This nanobody covers a face of its target built mostly from helices, with a loop running along the edge. The target is an IS3 family transposase from *Piscirickettsia salmonis*, and the chain shown may be only one domain of it. Such enzymes help mobile DNA elements move within genomes.

Target: MVACNLVTLPRASYYRKKQHQSDDAEIISELKTLASKHKRWGCDKMVAYLKNKGKPWNHKRIRRVYIEMGLNT

Starting nanobody: QVKLQESGGGLVQPGESLTLSCAVSVRLSDFNLVGWYRQAPGKQREMVASINKSGTAYYLDSVKGRFTVSRDNTKNTVKLQMNSLKPEDTAIYYCNADILRNGGLIDYWGQGTQVTVSS

Backbone model:
């Protein structure tokens, strides 16, 4: 039971943790490609691009991977 | 200059193991995500395994449970332990490391090492 333990993250973050983590390798690869090609893109623009390309990953999952890769700095 | 040098590739039989090693010429702890990509003939290059500064590893689904990536910041070395090798693992394996500098991501790549698993 984790609903009461989430201080800063919405319910979607909880379900993101429960989704297939096996896809993170593909998310990482896509984000590295975008970061290399678009040096001025931030997380929101990369998320919008990937969702428009038809990727099945929700916004919170892509953001988590973006942060774990260190792109937020 | 940053240099990445792979070693440990070769020809093996199905079910055998190999350890790939990547020597990094500068302080490995400065890099965000480090790991391994592969490219088989006629296919696009794909991420096989990566590991971040915190030690969290990410794997291609088809290699999970068989491959293990590690980074040793003391020895400036990234390793890929490859167990239960299959013919579909045949590819050139590339060491990769990235770092965020001046508002952009800079990727560094090794020359690649061939891994061949006989069919």
């Amino acid at each position: 039971m984790v609903a009461c333990n989430l201080v800063t993250l919405p319910r979607a973050s909880y379900y993101r943790k429960k989704q297939h983590q096996s896809d993170d390798a593909e998310i990482i690869s896509e984000l590295k490609t975008l970061a290399s090609k678009h040096k001025r893109w931030g997380c929101d623009k990369m998320v919008a691009y990937l969702k428009n390309k038809g990727k099945p990953w929700n916004h919170k999952r892509i953001r988590r991977v973006y942060i774990e890769m260190g792109l937020n700095t | 200059q940053v240099k990445l040098q792979e070693s440990g590739g070769g020809l093996v039989q199905p079910g055998e193991s190999l350890t790939l090693s990547c020597a990094v010429s500068v302080r490995l702890s400065d890099f965000n995500l480090v790991g391994w990509y592969r490219q088989a003939p006629g296919k696009q290059r794909e991420m096989v395994a990566s590991i971040n500064k915190s030690g969290t590893a990410y794997y291609l689904d088809s290699v999970k449970g068989r491959f293990t990536v590690s980074r040793d910041n003391t020895k400036n070395t990234v390793k890929l332990q490859m167990n239960s090798l299959k013919p579909e693992d045949t590819a050139i394996y590339y060491c990769n490391a990235d770092i965020l500098r001046n508002g952009g991501l800079i990727d560094y790549w090794g020359q690649g090492t061939q891994v061949t698993v006989s069919s």

Residues are numbered sequentially along each chain as shown, not by an antibody scheme.

The target's surface is mixed. Its helices offer acidic D24 and E68, basic K32, K37 and R64, and greasy patches around A25, I28, A35 and M69. The loops add H38 and the basic pair K39 and R40, and then G70 and L71. A binder here has to satisfy charge and cover grease at once. The starting design had no dependable modelled placement on this surface, so its own contacts could not be read.

Structures and outcomes alike are computed, not measured: the effects below are likely, but remain unverified predictions of a structural model.

### Step 1: N32S

N32 sits in CDR1 of the nanobody. This change replaced its amide side chain with the smaller hydroxyl of serine. With no reliable pose for the parent, what N32 touched was unknown.

Against the parent, the N32S variant was predicted to lose on affinity, by a plain margin. The parent stayed as it was. The variant had no reliable pose either, so the contacts cannot explain the result. Serine's shorter reach is one possible reason.

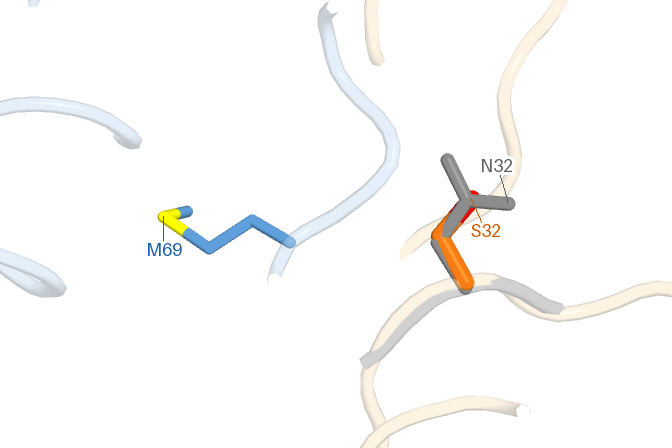
N32S near the target's M69, with the old binder laid onto the new pose; the old side chain is gray, the new one orange and the target blue. Here and below, any dashes link polar atoms that lie close in one sampled model; the text goes by what most predictions agree on, which may be fewer bonds.

### Step 2: D98A

D98 lies in CDR3. The change removed its negative charge and left only a methyl group. Its earlier contacts were again unknown.

Predicted status of D98A: affinity greatly improved over the parent. The change was carried forward. The model now gave a readable pose, in which A98 only grazed the target's K32. Since K32 is basic, charge attraction alone would have favored the old aspartate. The gain may instead reflect the lower cost of placing a small, neutral side chain near the target, because a charged one must give up water.

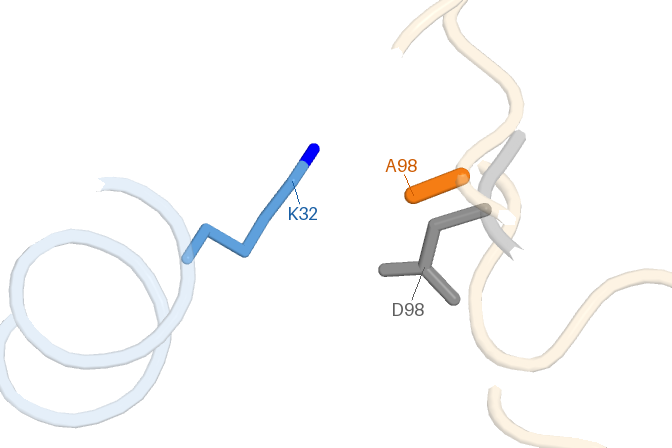
D98A in CDR3, beside K32 of the target.

### Step 3: G104L

G104, also in CDR3, has no side chain, and it made only slight contact with the target's A35 and K39. The change gave this position a branched, greasy side chain.

G104L vs. the parent (predicted binding): a plain advantage to the variant, which became the new parent. L104 packed against S36 and K39, while the neighboring L105 lost a hydrogen bond from its backbone to S36. The likely reason is that leucine supplied greasy surface where glycine had none, and this outweighed the lost bond.

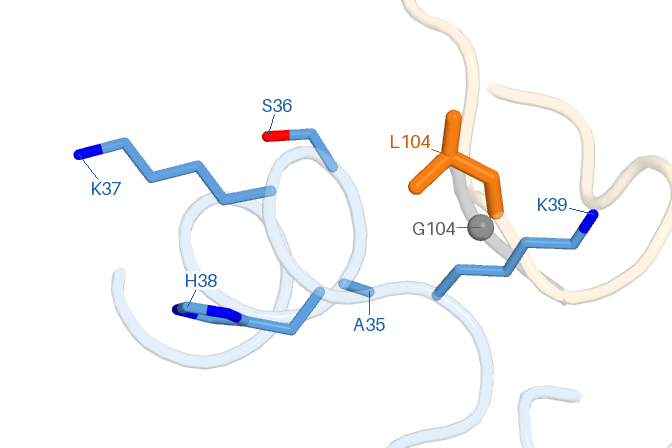
G104L in CDR3, with A35, S36, K37, H38 and K39 of the target.

### Step 4: V34A + T56K

Two changes came together. V34, at the end of CDR1, had no lasting contact with the target and was trimmed to alanine. T56, in CDR2, lightly touched the target's E68 and became a lysine.

With V34A + T56K made, binding to the target was predicted to be plainly better, and both changes were carried forward. K56 packed on E68 and formed a salt bridge with it, though it also sat near R64, which has the same charge. A34 still made no lasting contact. Elsewhere, L33 stopped packing on I28, and G103 lost a backbone-to-backbone hydrogen bond with R40. The opposite charges of K56 and E68 offer a sensible reason, but the two changes were not separated.

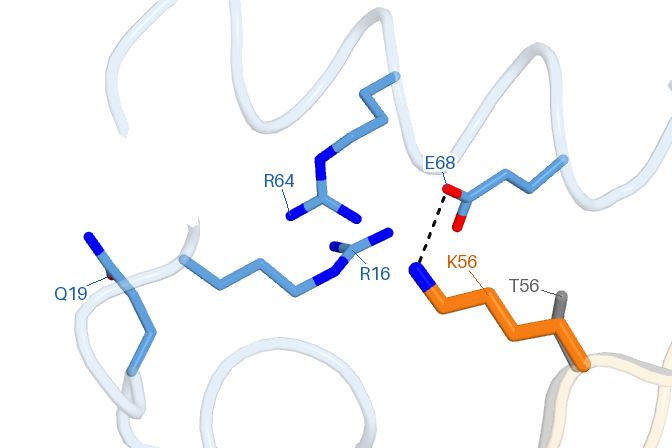
T56K in CDR2, with R16, Q19, R64 and E68 of the target.

### Step 5: L33G + K56L

This pair removed the side chain of L33, which packed on the target's K32 and M69 from CDR1, and swapped K56, with its salt bridge to E68, for a neutral leucine.

Our calculations indicated that L33G + K56L strongly disfavored complex formation with the target, so the parent was kept. The variant had no trustworthy pose, and no new contacts can be described. Losing a greasy contact and a charge pair together probably explains the drop, but the share of each is unknown.

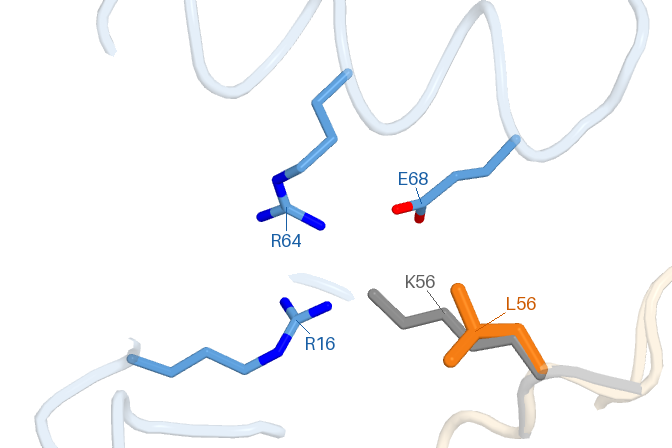
K56L laid onto the earlier design's pose, with R16, R64 and E68 of the target.

### Step 6: S54N

S54, in CDR2, had no lasting contact with the target. The change exchanged one small polar side chain for a slightly larger one.

Basically, S54N was predicted to push binding nowhere, and the parent stayed. N54 made no lasting contact either, which fits a position that takes little part in the interface.

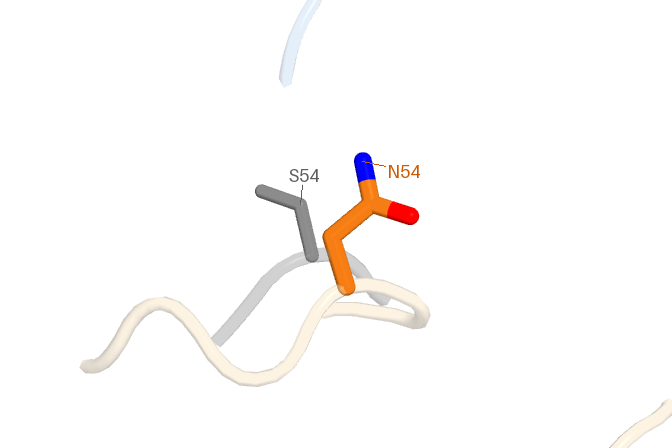
S54N in CDR2, with no target residue close enough to be drawn.

### Step 7: N102D

N102, in CDR3, lightly touched the target's K39. Aspartate is about the same size but carries a negative charge.

Against the parent, the N102D variant was predicted to tie on affinity, and it was not carried forward. D102 did form salt bridges with K39 and R40. Their benefit may have been offset by the cost of stripping water from the charged groups.

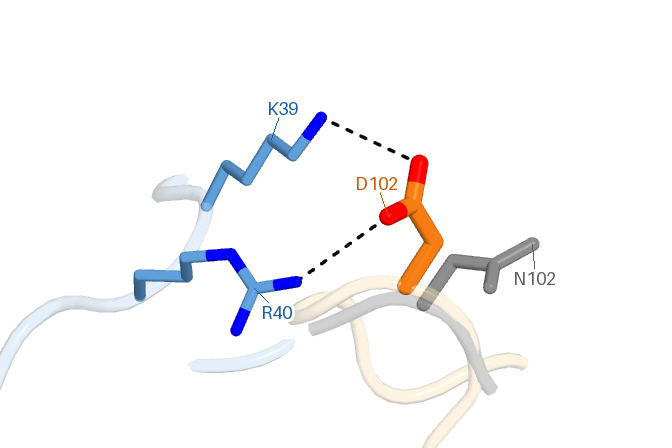
N102D in CDR3, with K39 and R40 of the target.

### Step 8: R101E

R101, next door in CDR3, had no lasting contact. The change reversed its charge from positive to negative.

Predicted status of R101E: affinity retained from the parent, which remained in place. E101 also made no lasting contact. A full charge reversal with so little effect suggests that this side chain is not engaged with the target.

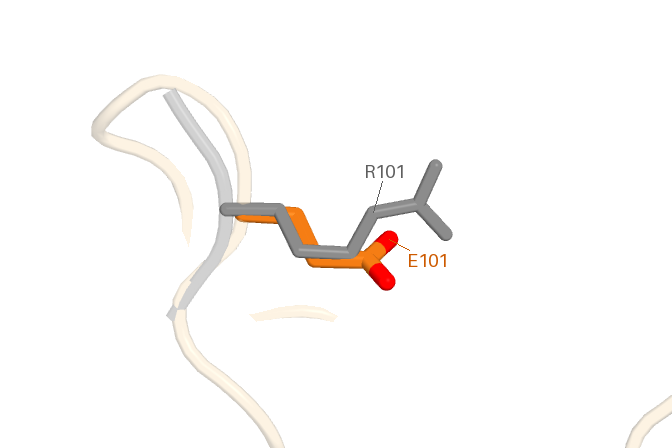
R101E in CDR3, with no target residue close enough to be drawn.

### Step 9: A98E

This change returned to position 98, where the parent's alanine grazed the target's K32. Glutamate is longer and negatively charged.

A98E vs. the parent (predicted binding): a large advantage to the parent, which was kept. The model found no dependable pose for the variant, so any contacts of E98 are unknown. Together with the D98A result, this suggests that an acidic side chain is costly here, even with a lysine nearby.

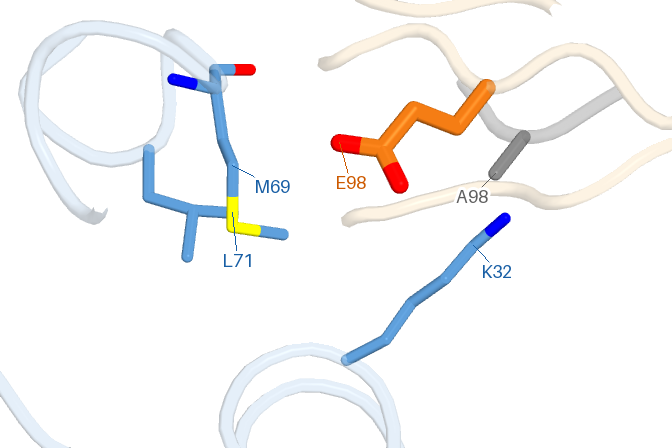
A98E in CDR3, with K32, M69 and L71 of the target.

### Step 10: Y58S + L104V

Y58, in CDR2, packed on the target's D24 and I28 and hydrogen-bonded to E68. L104 packed on K39. The pair replaced the tyrosine with a small serine and shortened the leucine to valine.

With Y58S + L104V made, binding was predicted to be comparable, and neither change was carried forward. S58 packed on D24 and A25 but lost the bond to E68. V104 packed on S36 instead of K39, and M47 of the nanobody gained packing on S29. The new contacts may have made up for the lost ones.

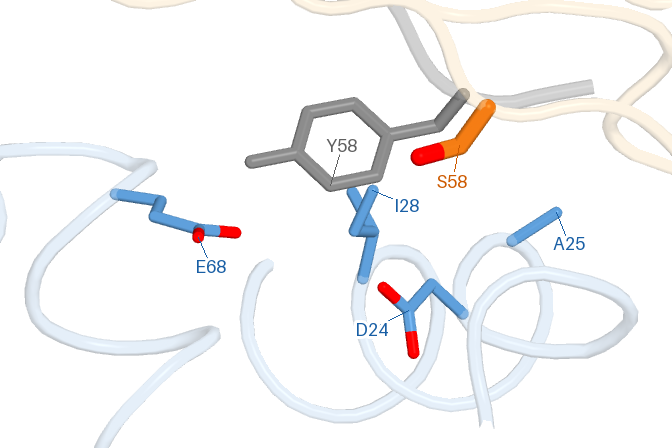
Y58S in CDR2, with D24, A25, I28 and E68 of the target.

### Step 11: G55L + N102D

G55, in CDR2, had no lasting contact, and N102 lightly touched K39. The pair put a greasy side chain at 55 and an acid at 102.

Our calculations indicated that G55L + N102D was neutral toward complex formation with the target, so the parent stayed. L55 found no lasting contact, and D102 touched K39 only lightly, with no salt bridge this time. L104 gained packing on S36. Little changed at either edited position, in keeping with the tie.

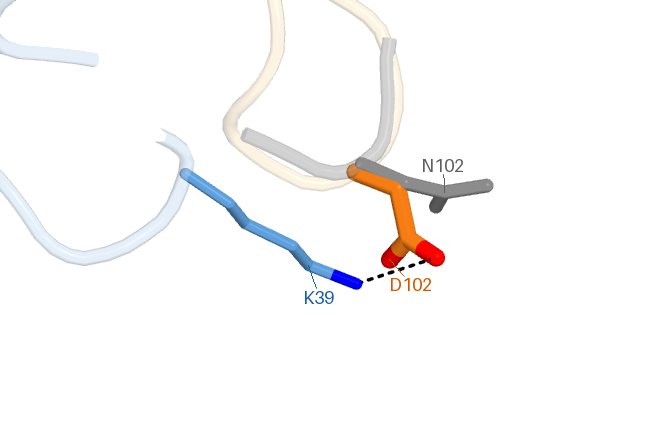
N102D from the paired change, with K39 of the target.

### Step 12: A57P

A57, in CDR2, had no lasting contact with the target. Proline is more rigid and restricts the backbone.

Basically, A57P was predicted to push binding nowhere, and the parent was kept. P57 made no lasting contact, so the loop seems to accept the stiffer residue without disturbing the interface.

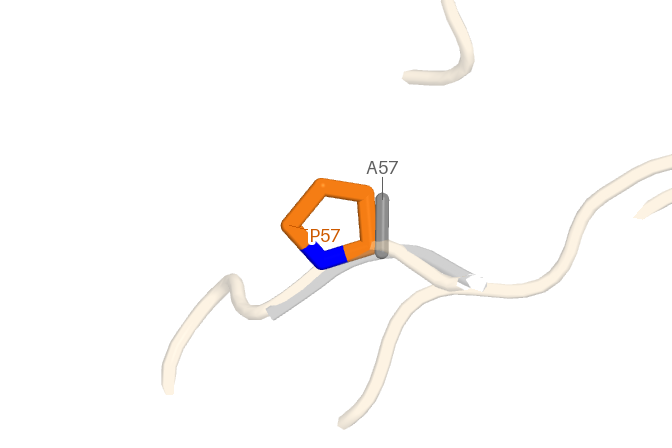
A57P in CDR2, with no target residue close enough to be drawn.

### Step 13: Y59D

Y59, in CDR2, made slight contact with the target's S22 and A25. The change replaced a large aromatic ring with a small acid.

Against the parent, the Y59D variant was predicted to tie on affinity, and the parent stayed. D59 kept the same slight contact with S22 and A25. The ring was probably contributing little to begin with.

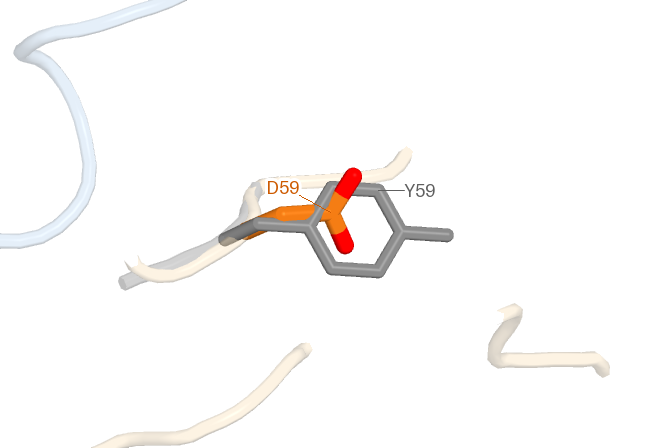
Y59D in CDR2, with no target residue close enough to be drawn.

### Step 14: K56G + Y58R

This pair removed the side chain of K56, with its salt bridge to E68, and replaced Y58, which packed on D24 and I28 and hydrogen-bonded to E68, with a positively charged arginine.

Predicted status of K56G + Y58R: affinity plainly diminished versus the parent, which was retained. R58 kept the packing and formed salt bridges with D24 and E68, but it also lay near the like-charged R64. G56 had no lasting contact. N32 gained a hydrogen bond to the backbone of G70, and L104 gained packing on S36. The gains on paper did not carry the day. Crowding of positive charge near R64 may have contributed, though the pair was not separated.

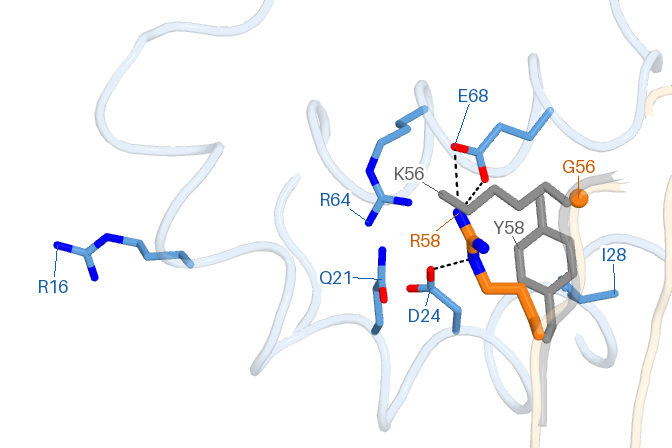
Y58R and K56G in CDR2, with R16, Q21, D24, I28, R64 and E68 of the target.

### Step 15: G55L

Here the change at position 55 was made alone, again from a glycine without lasting contact.

G55L vs. the parent (predicted binding): a tie, with the parent kept. L55 still found no lasting contact. A greasy side chain can help only where it has something to cover, and here it apparently did not.

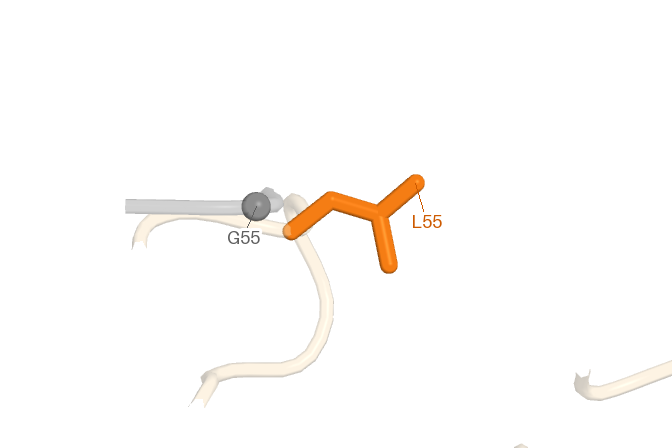
G55L in CDR2, with no target residue close enough to be drawn.

### Step 16: N32Y

In the parent, the side chain of N32 hydrogen-bonded to the backbone of the target's M69. The change put a bulky aromatic ring in its place.

With N32Y made, binding to the target was predicted to be far poorer, and the parent stayed. Y32 packed on M69, but the hydrogen bond was gone. G103 regained a backbone-to-backbone hydrogen bond with R40. The likely reason is that the ring's size and greasy contact were a poor substitute for a compact polar side chain.

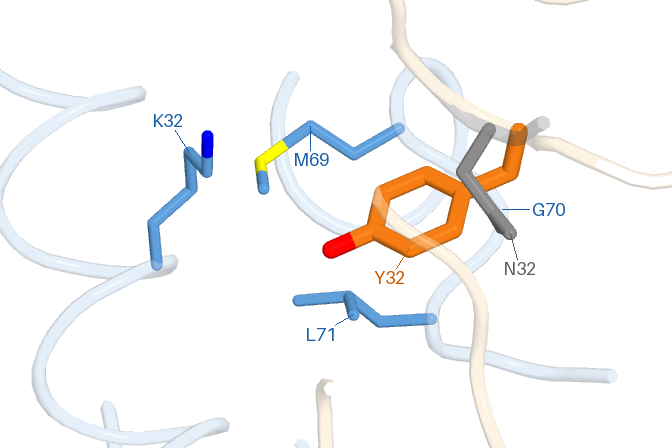
N32Y in CDR1, with K32, M69, G70 and L71 of the target.

### Step 17: I99R

I99, in CDR3, had no lasting contact with the target. The change replaced its greasy side chain with a long, positively charged one.

Our calculations indicated that I99R was neutral toward complex formation with the target, and it was not carried forward. R99 made no lasting contact. Nearby, L105 began packing on the target's L71 while L100 stopped, so one leucine may simply have covered for the other.

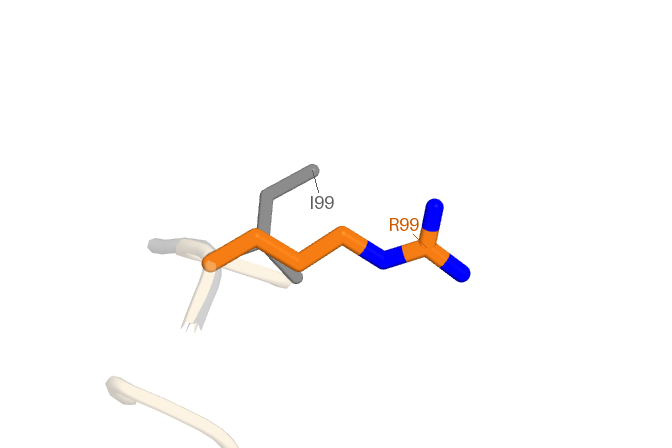
I99R in CDR3, with no target residue close enough to be drawn.

### Step 18: I99R + N102D

This step joined two changes in CDR3: arginine for I99, which had no lasting contact, and aspartate for N102, which lightly touched K39.

Basically, I99R + N102D was predicted to push binding nowhere, and the parent was kept. D102 formed a salt bridge with K39, R99 made no lasting contact, and L105 gained packing on L71. As before, the salt bridge brought no visible benefit, perhaps because of the water its charges must shed.

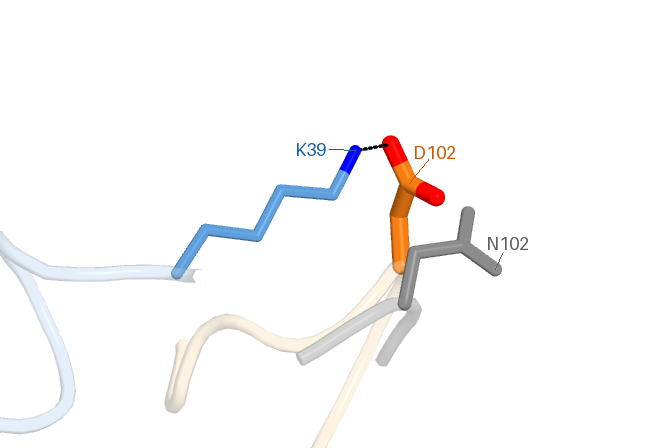
N102D from the paired change, with K39 of the target.

### Step 19: L33S + G103P

L33 packed on the target's K32 and M69. G103, in CDR3, lightly touched A35, H38, K39 and R40. The pair put a small polar serine at 33 and a rigid proline at 103.

Against the parent, the L33S + G103P variant was predicted to lose heavily on affinity, and the parent stayed. No dependable pose emerged, so the new contacts are unknown. Loss of the leucine's greasy surface is a plausible cause, but the proline may share the blame.

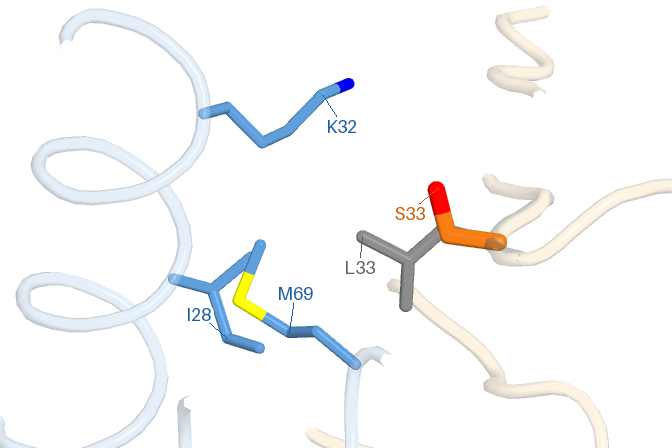
L33S laid onto the earlier design's pose, with I28, K32 and M69 of the target.

### What this target wants from a binder

The best design overall was the parent left by step 4, carrying D98A, G104L, V34A and T56K. It was predicted to bind far better than the starting nanobody.

Best design: QVKLQESGGGLVQPGESLTLSCAVSVRLSDFNLAGWYRQAPGKQREMVASINKSGKAYYLDSVKGRFTVSRDNTKNTVKLQMNSLKPEDTAIYYCNAAILRNGLLIDYWGQGTQVTVSS

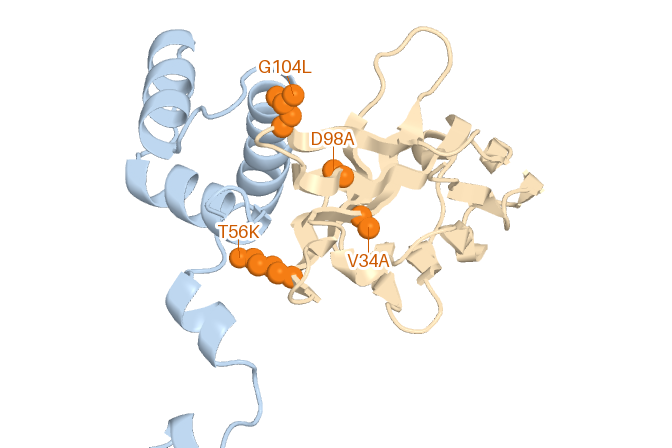
The whole final complex, with the target pale blue, the binder pale orange and the side chains that differ from the start shown as orange spheres.

The predictions favor a binder that surrounds the target's K32 with varied partners. In the final model, D107 forms a salt bridge with it, N96 and Y37 hydrogen-bond to it, and L33 and L105 pack on it. Of these, only L33 was tested. Both pairs that removed its side chain fell sharply, so a greasy residue there looks valuable, although neither pair isolated it.

Position 32 favors asparagine, which bonds to the backbone of M69; both the smaller serine and the larger tyrosine were predicted to be worse. Position 98 favors a small, neutral side chain, and acids there are best avoided. Position 104 favors a greasy side chain over glycine; valine may serve as well as leucine, but it was tried only alongside Y58S.

Near E68, a lysine at position 56 makes sense on charge, though every test of it came with another change. Tyrosine at 58 bridges greasy and polar surface, yet serine was tolerated in a pair. Adding positive charge there, close to R64, is doubtful.

Positions 54, 55, 57, 59, 99, 101 and 102 appear forgiving to the changes tried. The acid at 102 is the useful caution: a new salt bridge with K39 did not improve predicted affinity. The predictions favor protecting the central contacts before decorating the edge.